An aspartate on a target helix meets the backbone of four consecutive residues in the starting nanobody. The target is a bacterial polymerase nucleotidyl transferase domain-containing protein. All structures and binding effects here are computed, not measured in a laboratory.

Target: MKPLKKWENMPSCTEDFLRKIKFSISNLVPNSDIILHGSRVRNEAHEHSDWDLVILVDGPVDKTTTLNIKDCLYDLELENNEIISSIVRTKQEWKSPKYLSLPFRIAVENEGIVL

Starting nanobody: QVQLVESGGGLVQAGGSLRLSCAASGLTGIYNRRGWFRQAPGKEREFVAAIGLFGGTNYADSVKGRFTISRDNSKNTQYLQMNSLKPEDTAVYYCAAWRRGYDYRSGENAYWGQGTQVTVSS

Predicted complex (target, then binder):
């Protein structure tokens, strides 16, 4: 994974959108990590491709927390005419032996951009 | 029982304004997406505007700058303020509510109101 500021081929309008995501989610869930992955970071995206996020939080992920994050992201989708696909996990769960061996976890680790 | 009830439609001259209201009841908390669609005679229903729980909005290009969607969560009511009306805005207007995970532009899997007629004379 690499930080957003080290993403050398990032389109300029992309930075503003990702900063809005970072700001909104960080206000809702302090100490969250937000990782962009998928076609947008692989330069395989078209204009209407999803923005694929992994959101890592402290403490247990309950239904209320997950729904609030999803609703916050939906408002950003509306305002920016984008589609956001997200997965919410705990930082502890993400680092567990169960997750470390999953192909998805390995892909996000290799390609992900930390917001 | 889910109910969406529109009001505020009517006849107005071109250049005029109307405010539509839609009172909702019986919706579960997962139906946080609100919007308006319209259907002119002989045409397919089309997207007009949407609003999210935190106030994010989106508008069809044909109404952008003239129409404003809003919501009052204490009354479980959504509104469409329509300004600078044109004869081509004549349609039945439907309020909608849908759950997250569905494309608001398609209107799939939404609850719908009965519709309210808006007629704009030249």
């Amino acid at each position: 994974m690499k930080p957003l500021k080290k993403w050398e081929n990032m389109p300029s309008c992309t930075e503003d959108f990702l900063r809005k995501i970072k700001f909104s989610i960080s206000n809702l869930v302090p100490n969250s990590d937000i990782i962009l992955h998928g076609s947008r970071v692989r330069n395989e995206a078209h204009e209407h491709s999803d923005w694929d996020l992994v959101i890592l939080v402290d403490g247990p992920v309950d239904k209320t927390t997950t729904l609030n994050i999803k609703d916050c992201l939906y408002d950003l989708e509306l305002e920016n005419n984008e589609i956001i696909s997200s997965i919410v996990r705990t930082k502890q769960e993400w680092k567990s032996p169960k997750y470390l061996s999953l192909p998805f976890r390995i892909a996000v680790e290799n390609e992900g951009i930390v917001l | 029982q889910v109910q969406l009830v529109e009001s505020g439609g009517g006849l107005v001259q071109a250049g005029g304004s109307l405010r539509l209201s839609c009172a909702a009841s019986g919706l579960t908390g997962i139906y946080n997406r609100r919007g308006w669609f319209r259907q002119a005679p002989g045409k397919e229903r089309e997207f007009v505007a949407a609003i999210g729980l935190f106030g994010g909005t989106n508008y069809a290009d044909s109404v952008k700058g003239r129409f404003t969607i809003s919501r009052d969560n204490s009354k479980n009511t959504q509104y469409l303020q329509m300004n600078s009306l044109k004869p081509e805005d004549t349609a039945v207007y439907y309020c909608a509510a849908w759950r997250r995970g569905y494309d608001y532009r398609s209107g799939e899997n939404a609850y719908w109101g009965q519709g309210t007629q808006v007629t704009v004379s030249s």

Numbering is sequential along each chain and follows no antibody scheme. The aspartate is Asp75, and every target residue discussed lies between Leu67 and Asn81. All mutations are in the binder, whose CDR2 loop holds Asp75 through residues 53 to 56, while CDR1 and CDR3 reach the target's Asp71 and Tyr74. Each variant is compared with the parent sequence, the best design so far.

The first variant has arginine in place of Leu53, which rests on Asp71, and alanine in place of Thr57, which grazes Leu78 and Glu79. The mutations boost predicted affinity, and both are kept. Arg53 adds a salt bridge to Asp71 and a hydrogen bond to Asn68, while Ala57 remains peripheral. Charge pairing plausibly helps, although neither mutation is tested alone.

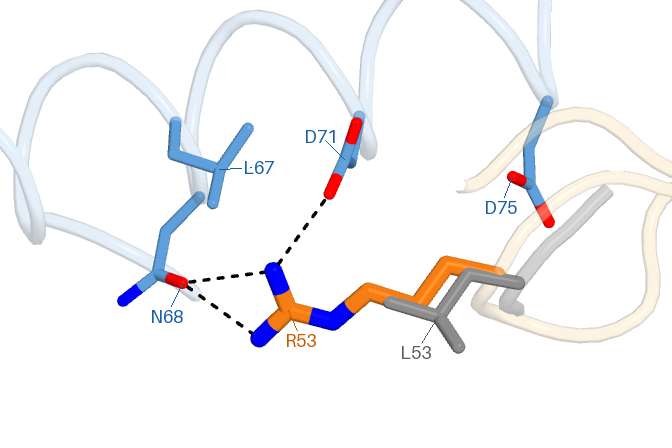
Arginine (orange) in place of Leu53 (gray), with target Asn68, Asp71 and Asp75 (blue). The close-ups each come from a single predicted structure, whose polar contacts are dashed; a bond that most other predictions lack is treated as absent in the text.

Next come alanine in place of Arg53, the new partner of Asp71, and threonine in place of Phe54, which covers Asp71, Cys72 and Asp75. The model suggests that these leave affinity far lower than before. No reliable bound structure emerges, perhaps because small side chains supply neither the salt bridge nor the ring's broad surface.

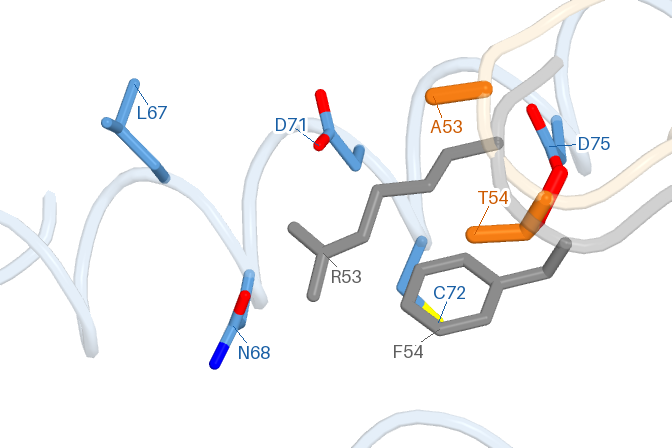
Alanine and threonine in place of Arg53 and Phe54, with target Asp71, Cys72 and Asp75.

Leucine in place of Phe54 is paired with glutamine in place of Asn58, which touches Leu78 and hydrogen-bonds to its backbone. The predicted outcome is a large loss of binding. Gln58 preserves both contacts, but Leu54 misses Asp71, and the binder's Arg33 loses its salt bridge there. Leucine may cover this surface less well than a flat ring.

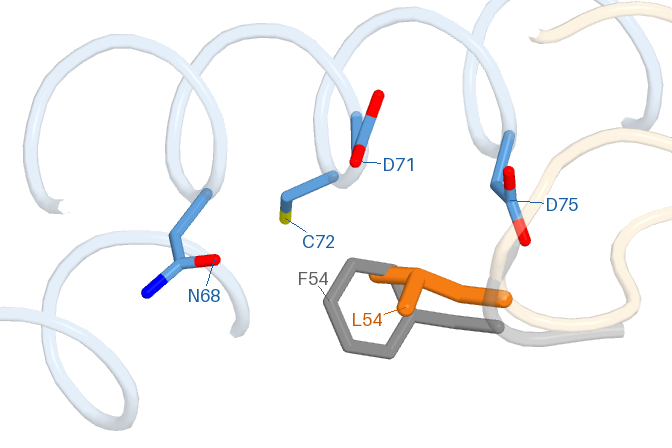
Leucine in place of Phe54, with target Asp71, Cys72 and Asp75.

Another variant puts alanine in place of both Gly52, which skims Tyr74, Asp75 and Leu78, and Gly55, whose backbone bonds to Asp75. The mutations severely compromise modelled affinity. The complex cannot be placed with confidence, suggesting that the loop needs glycine's small size or flexibility at one or both positions.

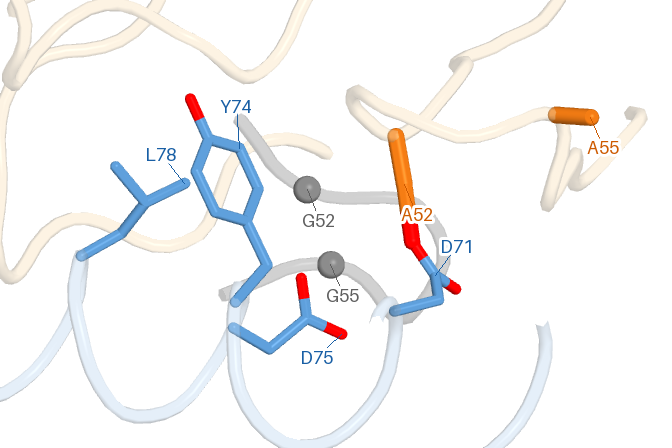
Alanines in place of Gly52 and Gly55, with target Tyr74, Asp75 and Leu78.

Tyrosine in place of Gly52, beside the helix, accompanies leucine in place of Arg53, the partner of Asn68 and Asp71. The model puts affinity far below that of the parent sequence and finds no dependable binding arrangement. Since the starting design docks with Leu53, crowding by tyrosine is the likelier problem.

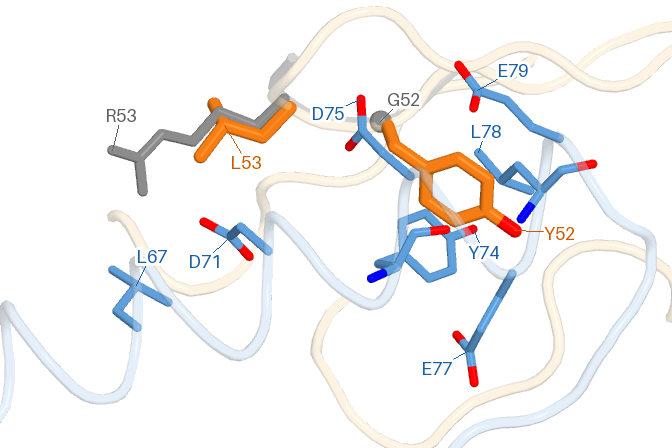
Tyrosine and leucine in place of Gly52 and Arg53, overlaid on the parent's pose with target Tyr74, Asp75 and Leu78.

Tyrosine in place of Arg33, which touches Tyr74, and methionine in place of Arg53 change two residues that form salt bridges with Asp71. The computed outcome is a loss of binding. Both new residues touch Asp71, and Tyr33 hydrogen-bonds to it, but these neutral contacts apparently do not make up for the charge pairs and the bond to Asn68.

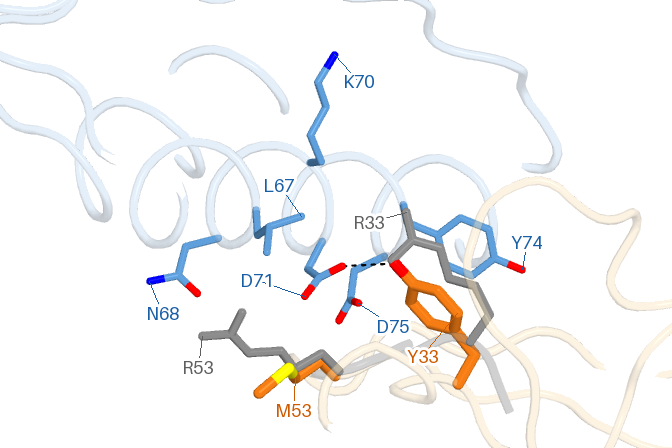
Tyrosine and methionine in place of Arg33 and Arg53, with target Asn68, Asp71 and Tyr74.

In CDR1, proline goes in place of Gly29, which brushes Leu67, and glycine in place of Ile30, which has no lasting contact. The mutations boost expected affinity and join the parent sequence. Both residues merely graze Leu67, and Arg33 loses its salt bridge, so the contacts do not explain the gain.

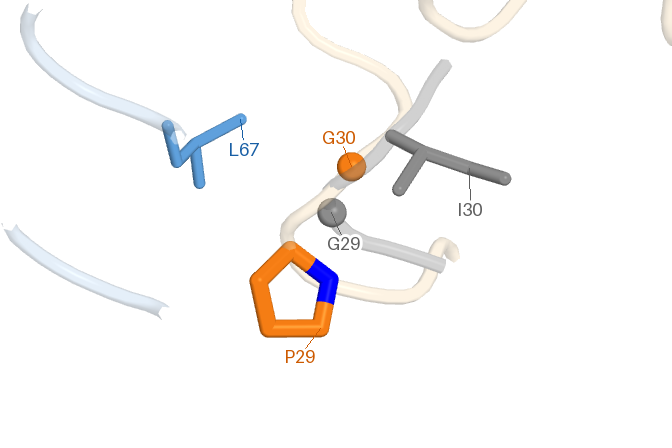
Proline and glycine in place of Gly29 and Ile30, with target Leu67.

Phenylalanine in place of Arg33, now touching only Tyr74, comes with isoleucine in place of Arg53, still paired with Asp71. The model suggests that affinity ends up lower. Phe33 lies against Asp71 and Tyr74, but Ile53 retains only the backbone bond to Asp75. A new salt bridge from the binder's Arg100 to Asp71 seems insufficient compensation.

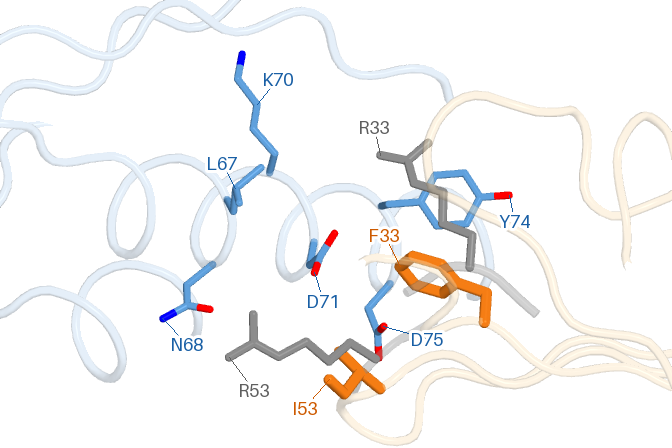
Phenylalanine and isoleucine in place of Arg33 and Arg53, with target Asp71, Tyr74 and Asp75.

The same contacts are at stake with isoleucine in place of Arg33 and glycine in place of Arg53. The outcome is a predicted loss of binding. Ile33 still meets Tyr74, Gly53 keeps the backbone bond, and CDR3 contacts shift. Losing Arg53's reach to Asn68 and Asp71 is again a plausible cause.

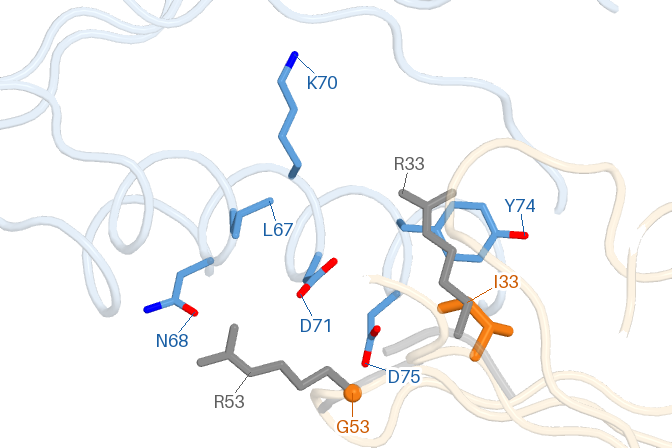
Isoleucine and glycine in place of Arg33 and Arg53, with target Asn68, Asp71 and Tyr74.

Valine in place of Arg53 and leucine in place of Gly55 alter two of the residues holding Asp75. These mutations sharply compromise predicted affinity. No trustworthy complex results; a distorted turn may compound the missing charge.

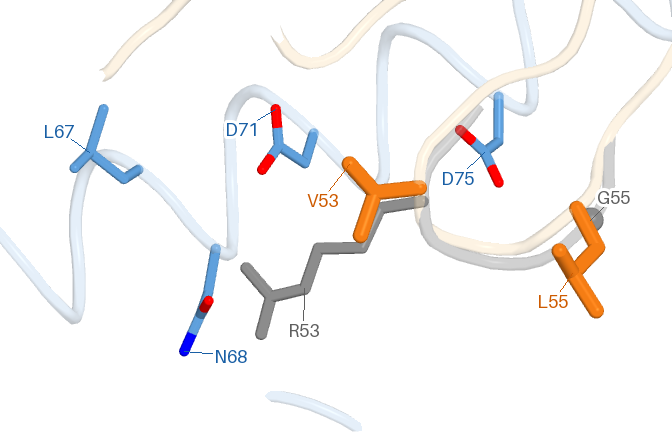
Valine and leucine in place of Arg53 and Gly55, with target Asp71 and Asp75.

Arginine in place of Gly52, close to Asp75, is combined with asparagine in place of Arg100, which lies against the like-charged Lys70. The model suggests that this leaves affinity much lower, with the binding geometry unresolved. Any relief of repulsion is probably outweighed by bulk at position 52.

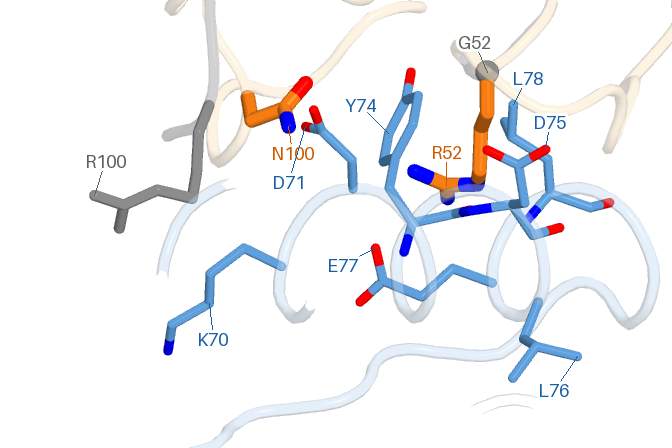
Arginine and asparagine in place of Gly52 and Arg100, overlaid on the parent's pose with target Lys70, Asp71 and Asp75.

In CDR3, valine goes in place of both Gly107 and Glu108, neither of which steadily touches the target. The modelled outcome is a gain in binding, and both are carried forward. The valines make no steady contact either, but Arg100 moves from Lys70 to Leu67 and forms a salt bridge with Asp71, while the binder's Asp103 hydrogen-bonds to Tyr74. Its Asn32 and Tyr104 release Asp71 and Tyr74, respectively. The benefit may come indirectly, through loop shape.

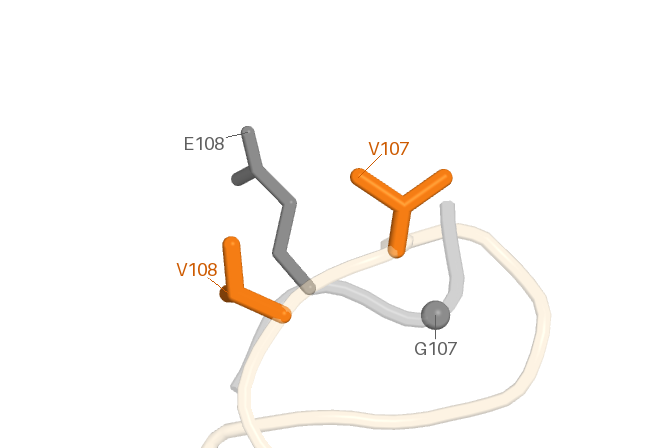
Valines in place of Gly107 and Glu108.

Lysine in place of Arg33, which rests on Tyr74, is tried with tyrosine in place of Arg105, which only brushes that ring. The mutations greatly compromise computed affinity. Lys33 gains a salt bridge to Asp71 and Tyr105 a hydrogen bond to Asn81, yet Asp103 leaves Tyr74 and Arg100 again touches Lys70. That rearrangement may cost more than the new bonds supply.

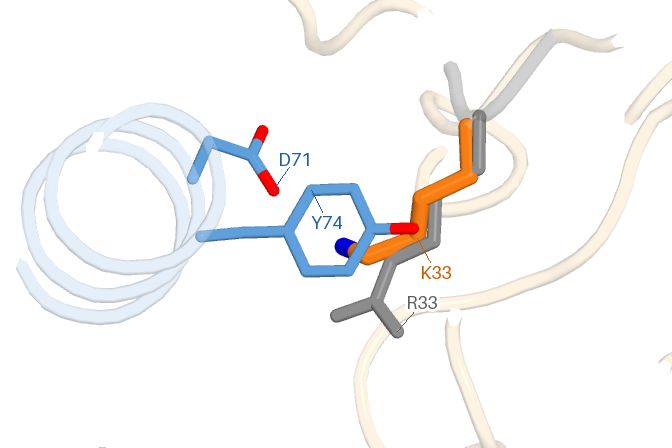
Lysine in place of Arg33, with target Asp71 and Tyr74.

Histidine in place of Arg53 and tryptophan in place of Asn58 change partners of Asp71 and Leu78, respectively. The model leaves affinity about where it was, and the parent sequence stands. His53 touches Asp71 without the salt bridge or the bond to Asn68, Trp58 lies against Leu78 and Asn81, and Asn32 regains its bond to Asp71. Gains and losses may cancel.

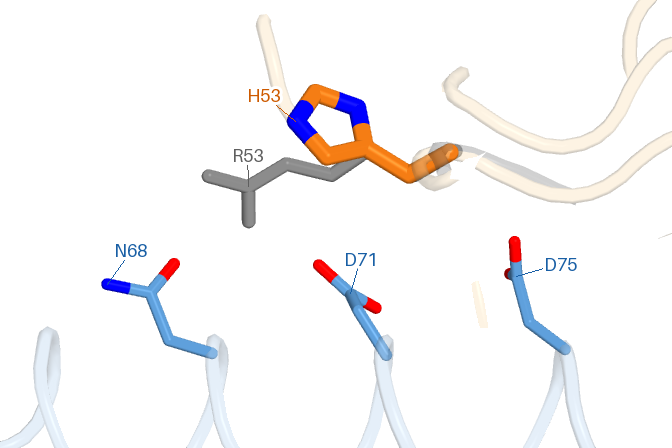
Histidine in place of Arg53, with target Asn68, Asp71 and Asp75.

Glutamine in place of Arg33, beside Tyr74, accompanies valine in place of Phe54, which spans Asp71, Cys72 and Asp75. The expected outcome is a large loss of binding. No convincing docking remains, consistent with a need for the ring at position 54, though glutamine may contribute.

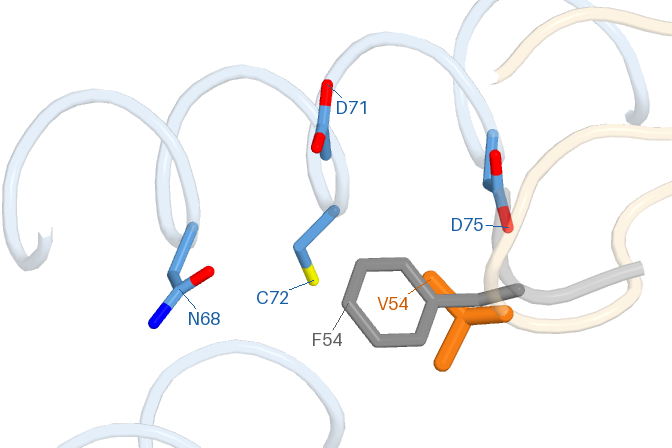
Valine in place of Phe54, with target Asp71, Cys72 and Asp75.

Tyrosine in place of Phe54, on that same patch, comes with isoleucine in place of Asp103, a partner of Tyr74. The mutations compromise predicted affinity. Tyr54 preserves the ring's contacts, whereas Ile103 disengages and Arg100 loses Leu67 and Asp71, pointing to CDR3 as the likelier cause.

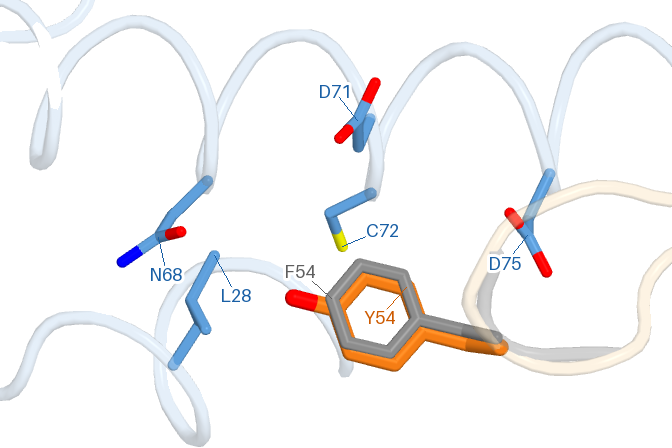
Tyrosine in place of Phe54, with target Asp71, Cys72 and Asp75.

Threonine in place of Arg53 and histidine in place of Gly56 alter both ends of the stretch bonded to Asp75. The model suggests that these leave affinity far lower. His56 adds contacts with Asp75 and Glu79, but Thr53 keeps only its backbone bond, and Asp103 loses its hydrogen bond to Tyr74. These losses, possibly with strain in the turn, appear to dominate.

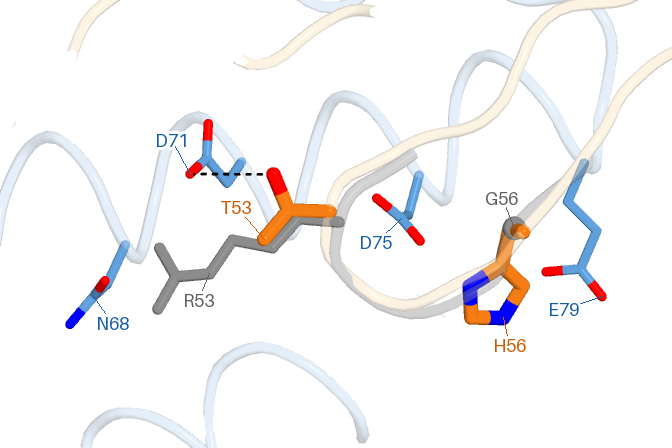
Threonine and histidine in place of Arg53 and Gly56, with target Asp71, Asp75 and Glu79.

The best design carries Pro29, Gly30, Arg53, Ala57, Val107 and Val108. It is predicted to bind far better than the starting nanobody, with moderate confidence in its interface.

Final sequence: QVQLVESGGGLVQAGGSLRLSCAASGLTPGYNRRGWFRQAPGKEREFVAAIGRFGGANYADSVKGRFTISRDNSKNTQYLQMNSLKPEDTAVYYCAAWRRGYDYRSVVNAYWGQGTQVTVSS

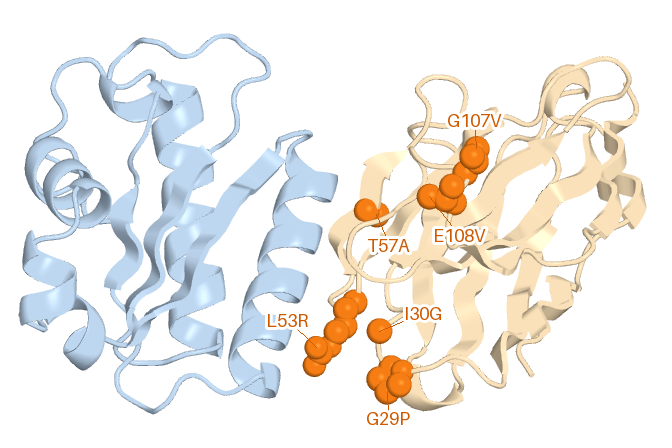
The final complex, with the target pale blue, the binder pale orange and mutated side chains as orange spheres.

The predictions favor a CDR2 backbone that cradles the target's Asp75, with glycines at binder positions 52, 55 and 56 and an aromatic ring at 54. They favor arginines at 53 and 100 facing Asp71, although histidine at 53 is tolerated alongside tryptophan at 58. The binder's Arg33 and Asp103 engage Tyr74, while Ala50, Asn58 and Tyr104 surround Leu78, and positions outside the interface can also matter. Because mutations come in pairs, each preference is an inference, but the predictions argue against enlarging the CDR2 glycines, removing the ring at 54, or trading CDR3's hold on Tyr74 for extra bonds elsewhere.